The target is a bacterial protein annotated as containing a trigger factor ribosome-binding domain, and the sequence used here may be only one domain of it.

Target sequence: MIDISFEINGRRVDPHRMQDALEGAVLQSVKEKITSKIRNIRDQKTGLPPKIRVKGTSIRNLSFDIEGSEEVIKLVKEKLK

The site spans a helical face bearing Leu22, Glu23, Val26, Val30, Lys33, Ile34 and Lys37, and the strands and connecting loop from Lys55 to Phe64. Asn9, Leu80 and Lys81 lie at its margins. The binder is an antibody Fv.

Starting design: VH: QVQLKESGPGLVAPSQSLSITCTVSGFSFFLAVVNWVRQPPGKGLEWLGMIWFNGIASYNSALKSRLSISKDNSKSQVFLKMNSLHTDDTARYYCARIESSGNTYWGQGTTLTVSS VL: DIQMTQSPASLSASVGETVTITCRASGNINKYLAWYQQKQGKSPQLLVYYADRLVDGVPSRFSGSGSGTQYSLKINSLQPEDFGSYYCQHDGVFLDTFGGGTKLEIK

The predicted pose of the binder on its target:
């Protein structure tokens, strides 16, 4: 399973537990979009999937950080161009 | 590094249509939300609309009937179209994005003059 | 749509003075309010987001405050480089609205 976490204004959030349903739906859409692109990427040495941290000051200015080997990061960046 | 650049026609006659292209570089377009803002000479900022990473756009309600925002992810371009131009549409047109760090990235803007 | 009423429209003050610019929203915007500075001939620059969070590199003499429908930008000890226009912006999920702007002129 791909590890995707969300941080808004430096605080961890759960898309399923957002007070604003529209914000939750946006974050869920982001999770689905990322998963669909990178579901099969694994580190060849460890077999582990990448970790993705989605962050922003609001849901409108999201970006992502990729945690993994240099090889995995390169593959994810290409898929998420 | 991160850049946004607007390209448009400069001068257009009333009643015609405007098309402006925003070309972006230096950041992943995958999650980008891009805004359009205009500023008439000597006046304030007016938000026109935005387009989300999934292609859904929202618009300033006062202008919605005349506006269309779309994008081409493969070219990293966002398009603004405005129909039925009047002289009041004379302004500098910007595309803009706020990065997750709080840094803002605005294009330099392109001037549209609507004149007979 | 939310409407933003910004005041004053223009303001003249001396270097070293403290000024306050205000924005009122037509409905609760839950601190989704930003402040921008625009110097003559330049693109706008973000100063404050989420009502009271200062962007890195912005001088600490700038501060934002407010909740609900009432918001303020305070500039302590004005400097000559603070001359320009200021805008509040409600940055909602699907809609944005700018205030009318405040032109700050330094005496």
């Amino acid at each position: 399973m791909i590890d995707i976490s969300f941080e808004i204004n430096g605080r961890r959030v759960d898309p399923h537990r957002m007070q604003d349903a529209l914000e939750g739906a946006v974050l869920q859409s982001v999770k689905e979009k990322i998963t669909s692109k990178i579901r099969n990427i694994r580190d060849q040495k460890t077999g582990l999937p990448p970790k993705i941290r989605v962050k922003g000051t609001s849901i409108r200015n999201l970006s992502f950080d990729i945690e993994g080997s240099e090889e995995v990061i390169k593959l994810v960046k290409e898929k998420l161009k | 590094q991160v850049q946004l650049k607007e390209s448009g026609p400069g001068l257009v006659a009333p009643s015609q249509s405007l098309s402006i292209t925003c070309t972006v570089s230096g950041f992943s377009f995958f999650l980008a939300v891009v805004n359009w803002v205009r500023q008439p000479p000597g006046k304030g900022l007016e938000w026109l609309g935005m387009i989300w990473f999934n292609g859904i756009a929202s618009y300033n309600s006062a202008l919605k009937s005349r506006l269309s925002i779309s994008k081409d992810n493969s070219k990293s371009q966002v398009f603004l179209k405005m129909n039925s131009l009047h002289t009041d549409d004379t302004a500098r047109y910007y595309c803009a994005r706020i990065e997750s760090s709080g840094n803002t990235y605005w294009g330099q803007g392109t001037t549209l003059t609507v004149s007979s | 749509d939310i409407q933003m009423t910004q005041s004053p429209a223009s303001l003249s003050a001396s270097v070293g003075e403290t000024v306050t610019i205000t924005c009122r929203a037509s409905g609760n915007i839950n601190k989704y309010l930003a402040w921008y500075q625009q110097k003559q001939g330049k693109s706008p620059q973000l100063l404050v987001y989420y009502a009271d969070r200062l962007v890195d590199g912005v001088p600490s003499r700038f501060s934002g405050s407010g909740s609900g429908t009432q918001y303020s930008l305070k500039i302590n000890s004005l400097q000559p480089e603070d001359f320009g226009s200021y805008y509040c912006q409600h940055d909602g999920v699907f809609l944005d609205t700018f205030g009318g702007g405040t032109k700050l002129e330094i005496k």

Numbering is sequential along each chain. Binder residues are labelled VH or VL, and unlabelled residues belong to the target. All structures and binding outcomes here are computed, not measured.

At the start, VH Phe30 and VH Leu31 lie against the helical face and neighbouring strand, while residues from both chains surround Arg60. Each round modifies the best design so far, called the parent.

The first round combines VH S28F and F30S in CDR-H1 with VH E99N in CDR-H3, and this binder is expected to bind less avidly than the parent. No reliable pose emerges. In the parent, VH Phe30 rests on Lys33, Ile34, Lys37 and Leu80, VH Ser28 hydrogen-bonds to the Leu80 backbone, and VH Glu99 only grazes Asn61. Losing the buried aromatic ring is a plausible cause, but the replacements cannot be separated.

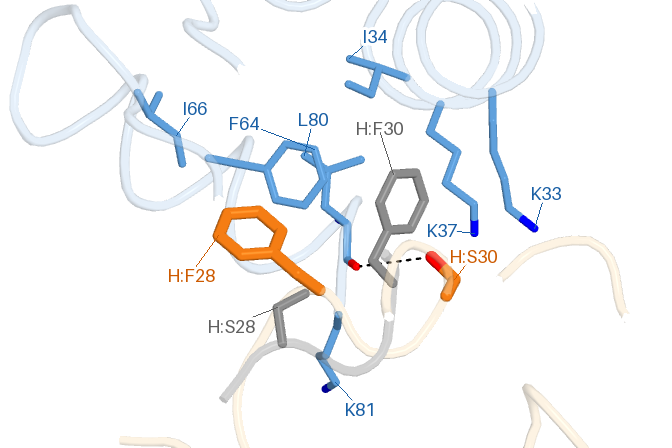
VH F30S and S28F near target Lys33, Ile34, Lys37, Phe64 and Leu80, with old side chains gray, new ones orange and target residues blue. The close-ups each come from a single predicted structure, whose polar contacts are dashed; the text counts only contacts that most of the models share.

With VL V93L in CDR-L3, predicted affinity stays about the same. Valine packs against Ile59, and the longer leucine also reaches Leu22. The extra hydrophobic contact brings no evident benefit, so the parent stands.

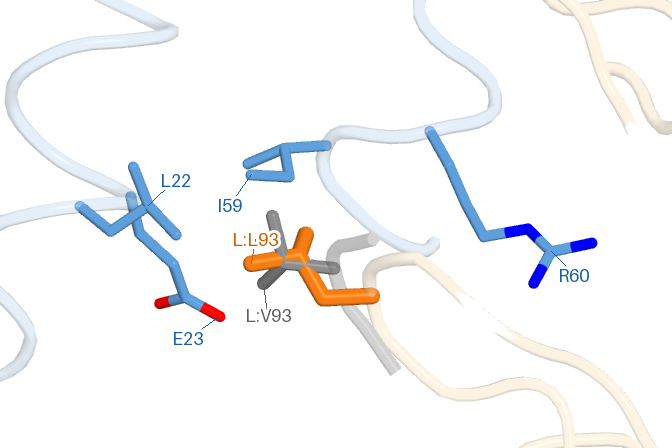
VL V93L beside target Leu22, Glu23, Ile59 and Arg60.

For VH R97Q in CDR-H3, modelled binding suffers. Arginine hydrogen-bonds to the Leu62 backbone, whereas the shorter, neutral glutamine finds no lasting partner. VH Phe53 also loses Lys33, although CDR-L3 picks up contacts with Glu23 and Val26. Arginine's reach or charge probably matters here, and it stays.

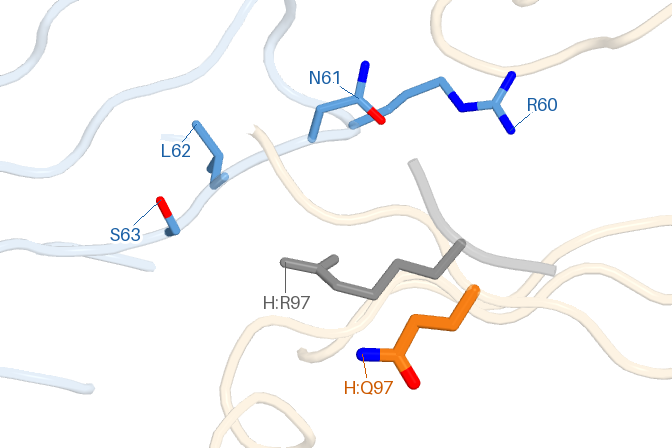
VH R97Q with target Arg60, Asn61, Leu62 and Ser63.

The binder with VH E99D is predicted to bind more avidly than the parent. Where glutamate barely meets Asn61, aspartate hydrogen-bonds to it through its own backbone, suggesting that the shorter side chain lets CDR-H3 settle differently. The gain comes despite the loss of the bond from VH Arg97 to Leu62, so that bond alone may not explain arginine's value. This variant becomes the parent.

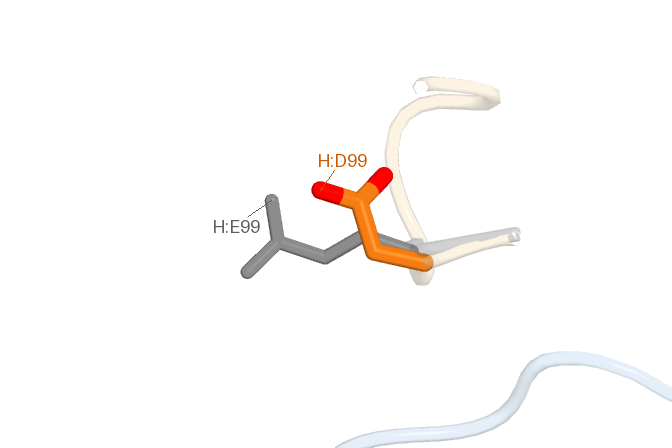
VH E99D, with no target residue close enough to be drawn.

Predicted affinity for the VL G92S variant is essentially unchanged. Glycine and serine both bond to Arg60 through the CDR-L3 backbone, which needs no particular side chain. VL Asp91 gains a salt bridge to Arg60 while VH Ser28 loses its bond to Leu80. Glycine is retained.

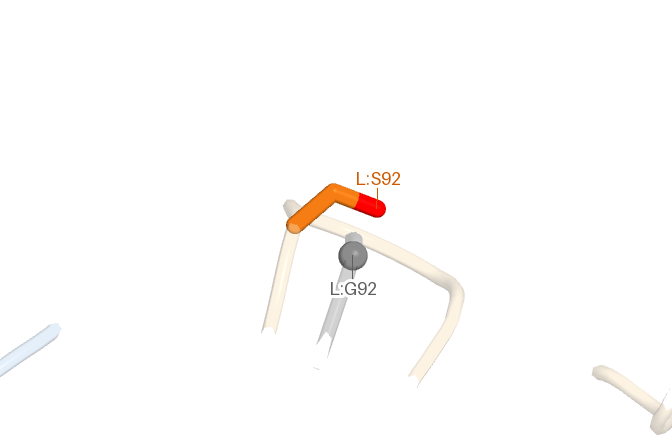
VL G92S, with no target residue near enough to appear.

With VH I98V, computed binding is largely unaffected. Both branched side chains lean on Asn61, so isoleucine's extra carbon appears dispensable. The parent is kept.

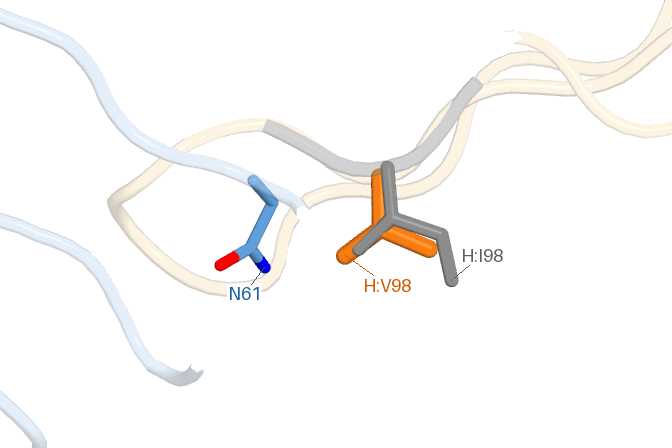
VH I98V next to target Asn61.

The binder with VH L31M is expected to bind far less avidly than the parent. Leucine fits among Val30, Leu62, Ser63 and Phe64, linking helix and strand. Methionine keeps Ser63 and Phe64 but loses Val30 and Leu62. Since both side chains are hydrophobic, the likely difference is shape, with branched leucine filling a space that a flexible, linear chain does not. Leucine stays.

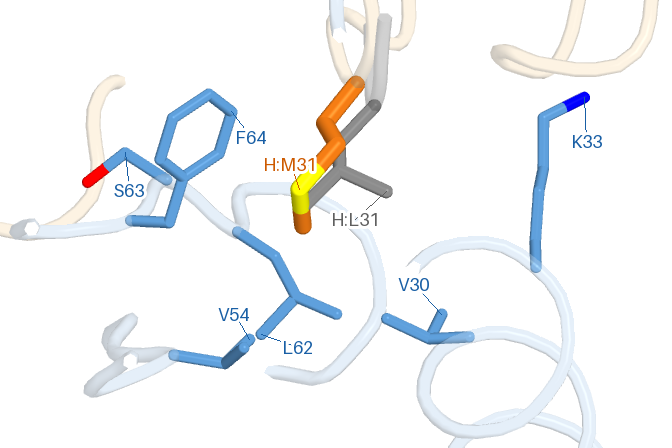
VH L31M among target Val30, Leu62, Ser63 and Phe64.

When VH S28Y, VH D99S and VL F94M are made together, predicted affinity falls steeply. The model finds no dependable pose to compare with the parent, where VH Ser28 bonds to Leu80, VH Asp99 bonds to Asn61 and VL Phe94 covers Leu22. Both variants with an aromatic ring at VH 28 lack a clear pose, which hints at crowding, but both also alter VH 99 and another position. None of these replacements is kept.

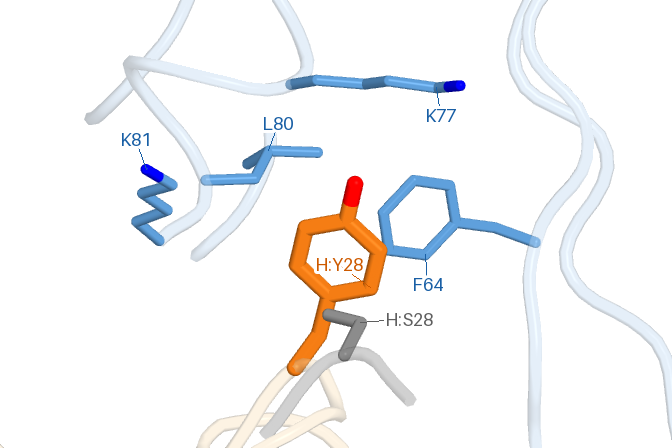
VH S28Y near target Phe64, Lys77, Leu80 and Lys81.

For VH S101Y in CDR-H3, modelled binding holds about level. Serine just brushes Thr57, while tyrosine lies against Lys55. The position seems to have room for a ring without rewarding it, and serine remains.

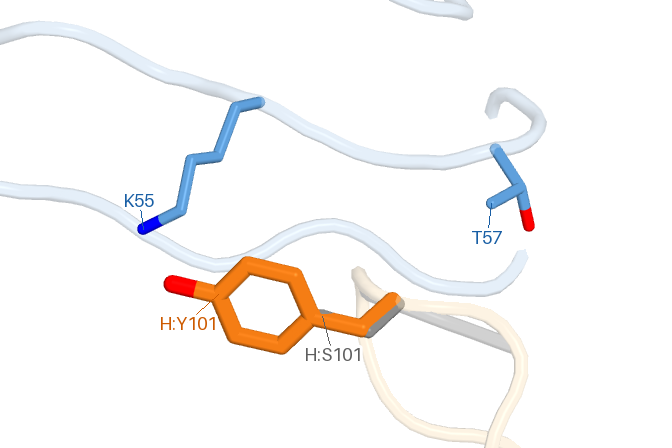
VH S101Y with target Lys55 and Thr57.

The binder with VL V93L, now on the parent carrying VH Asp99, is expected to bind about as avidly as that parent. Valine already touches both Leu22 and Ile59 here, and leucine does the same. Either aliphatic side chain appears adequate, so valine stays.

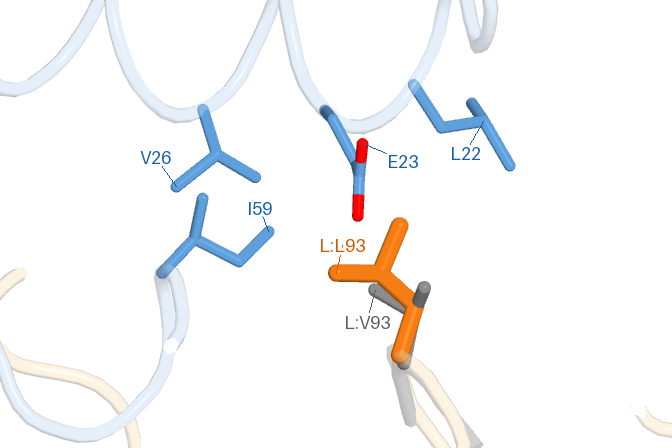
VL V93L with target Leu22, Glu23, Val26 and Ile59.

With VH F53W, VH S100G and VL L95S combined, predicted affinity goes up. In CDR-H2, tryptophan keeps phenylalanine's contacts with Val26, Val30 and Lys33 and extends to Leu62. VL Ser95 makes a backbone hydrogen bond to Arg60, where leucine has no consistent contact. VH Gly100 bonds to Ser63 through its backbone but gives up serine's packing on Lys55 and backbone bonds to Thr57 and Asn61.

Elsewhere, VH Arg97 regains Leu62 and VH Ser28 meets Lys81, while VH Asp99 loses Asn61 and VH Leu31 loses Ser63. The larger ring and the added bond to Arg60 may outweigh the losses, but no single replacement can take the credit. All three pass into the new parent.

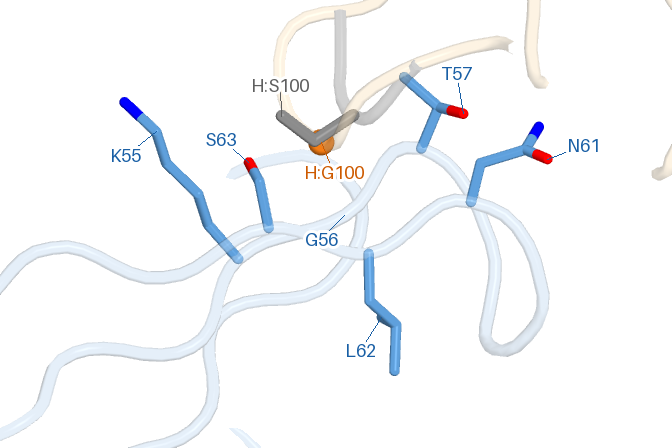
VH S100G beside target Lys55, Thr57, Asn61 and Ser63.

For VL D96I in CDR-L3, computed binding changes little. Isoleucine hardly touches Arg60, so aspartate's salt bridge disappears, and the hydrogen bond from VH Asn35 to Arg60 goes too. However, VL Asp91 forms a salt bridge instead, suggesting that a neighbouring carboxylate can compensate. The parent keeps VL Asp96.

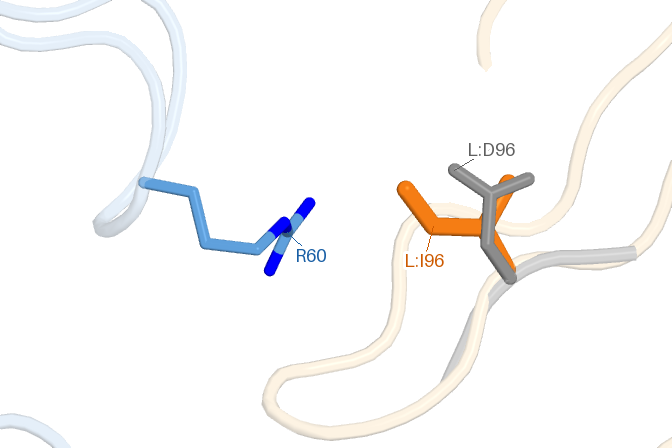
VL D96I facing target Arg60.

The binder with VH L31A, VL Y49R and VL F94N is predicted to bind much less avidly than the parent. Alanine loses Val30 and Phe64 and scarcely reaches Leu62, while asparagine largely gives up phenylalanine's contact with Leu22. At framework position VL 49, arginine stays on Thr57 and trades tyrosine's packing on Asn9 for a hydrogen bond. VH Trp53 also loses Val26, and VH Ser28 loses Lys81. Reduced hydrophobic packing is the likely cost, consistent with VH L31M, though each replacement's share is unknown. The set is dropped.

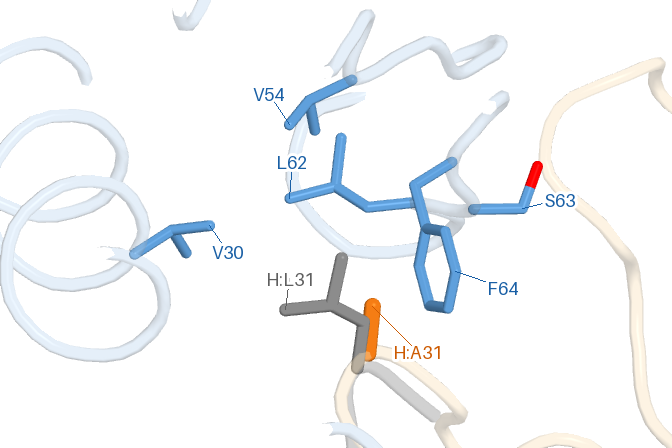
VH L31A with target Val30, Leu62, Ser63 and Phe64.

Predicted affinity for the variant with VH G100N, VH G102D and VL Y32K drops sharply, and the pose shifts. VH Asn100 loses the bond to Ser63 and only skims Ser58, and VH Asp102 loses glycine's faint contact with Thr57. VL Lys32, like tyrosine in the parent, barely reaches Glu23. VH Ser28 leaves Leu80 and Lys81, and Arg60 exchanges VH Asn35 for VL Asp91. Replacing both glycines may distort CDR-H3, but this round cannot isolate that effect. The parent stands.

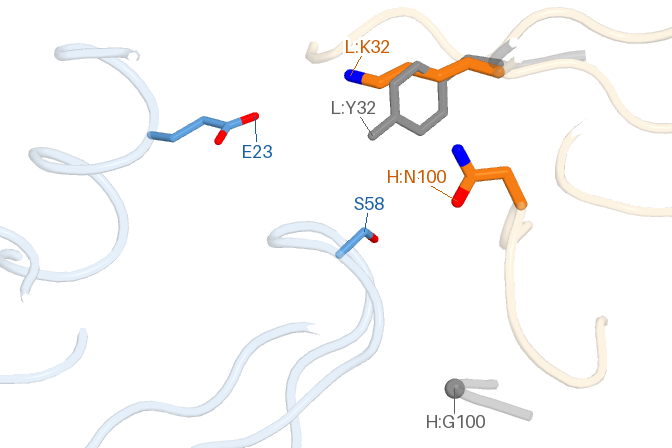
VH G100N and VL Y32K near target Glu23 and Ser58, with the old binder laid onto the new pose.

With VH S28A, modelled binding weakens. Alanine touches Phe64 but lacks serine's hydrogen bond to the Leu80 backbone and its contact with Lys81. VH Trp53 loses Lys33, while VH Leu31 regains Ser63. A small polar residue seems to suit this edge, although VL G92S loses the same hydrogen bond without penalty, so the bond is at most a partial explanation. Serine stays.

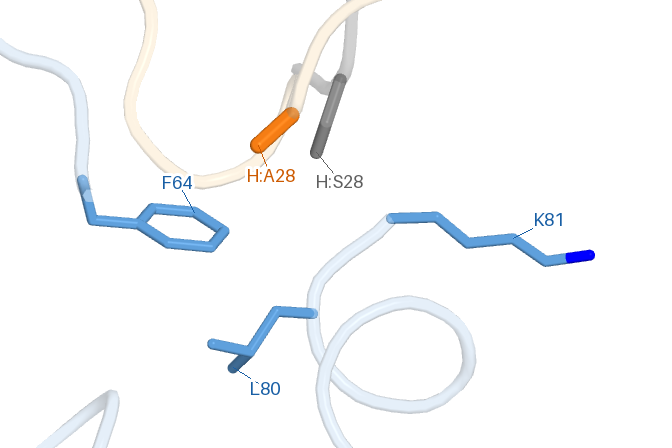
VH S28A near target Phe64, Leu80 and Lys81.

The binder with VL Y32R in CDR-L1 is expected to bind more avidly than the parent. Tyrosine by now only grazes Asn9 and Glu23, whereas arginine forms a salt bridge with Glu23. VH Gly100 gains a backbone bond to Thr57 and VL Asp91 bonds to Ser58, though VH Ser28 loses its bond to Leu80. Charge pairing probably drives the gain. Lysine makes no such bridge in the earlier round, which could reflect its shorter reach or the accompanying CDR-H3 replacements. VL Y32R is kept.

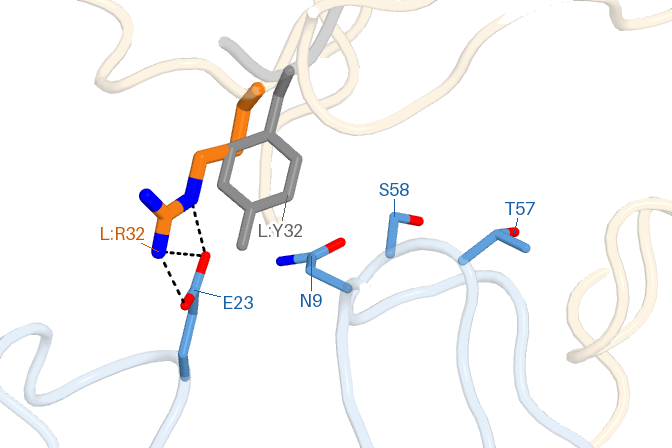
VL Y32R with target Asn9, Glu23, Thr57 and Ser58.

The best design overall carries VH F53W, E99D and S100G with VL Y32R and L95S. It has a confidently modelled interface and is predicted to bind far better than the starting design.

Final design: VH: QVQLKESGPGLVAPSQSLSITCTVSGFSFFLAVVNWVRQPPGKGLEWLGMIWWNGIASYNSALKSRLSISKDNSKSQVFLKMNSLHTDDTARYYCARIDGSGNTYWGQGTTLTVSS VL: DIQMTQSPASLSASVGETVTITCRASGNINKRLAWYQQKQGKSPQLLVYYADRLVDGVPSRFSGSGSGTQYSLKINSLQPEDFGSYYCQHDGVFSDTFGGGTKLEIK

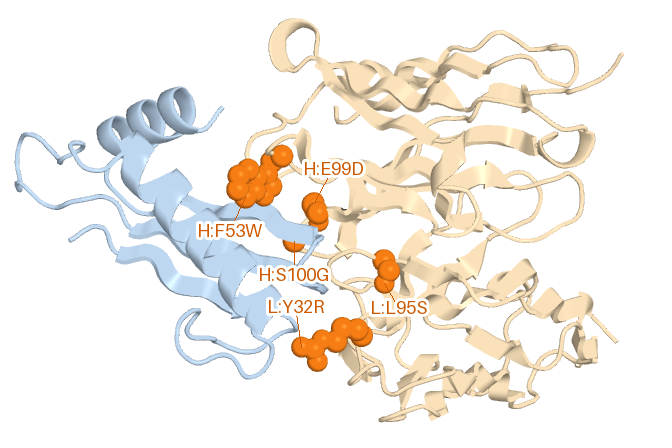
The whole final complex, with the target pale blue, the binder pale orange and side chains that differ from the start shown as orange spheres.

For this target, the predictions favor close hydrophobic packing along the helical face and adjoining strand. The clearest requirement is leucine at VH 31, against Val30 and Phe64. Aromatic rings at VH 30, VH 52, VH 53 and VL 94 cover the surrounding surface, though none is tested alone. Among polar contacts, the predictions favor arginine at VL 32 opposite Glu23, and CDR-L3 backbone bonds plus a nearby aspartate around Arg60. They also favor serine at VH 28, arginine at VH 97 and aspartate over glutamate at VH 99.

Modest changes at VL 92, VL 93 and VH 98, or a ring at VH 101, make little predicted difference. The replacements to avoid are methionine at VH 31, glutamine at VH 97 and alanine at VH 28. On weaker evidence from combined replacements, the predictions also disfavor bulk at VH 28, small or polar residues in place of the hydrophobic contacts, and replacing the glycines at VH 100 and VH 102 together.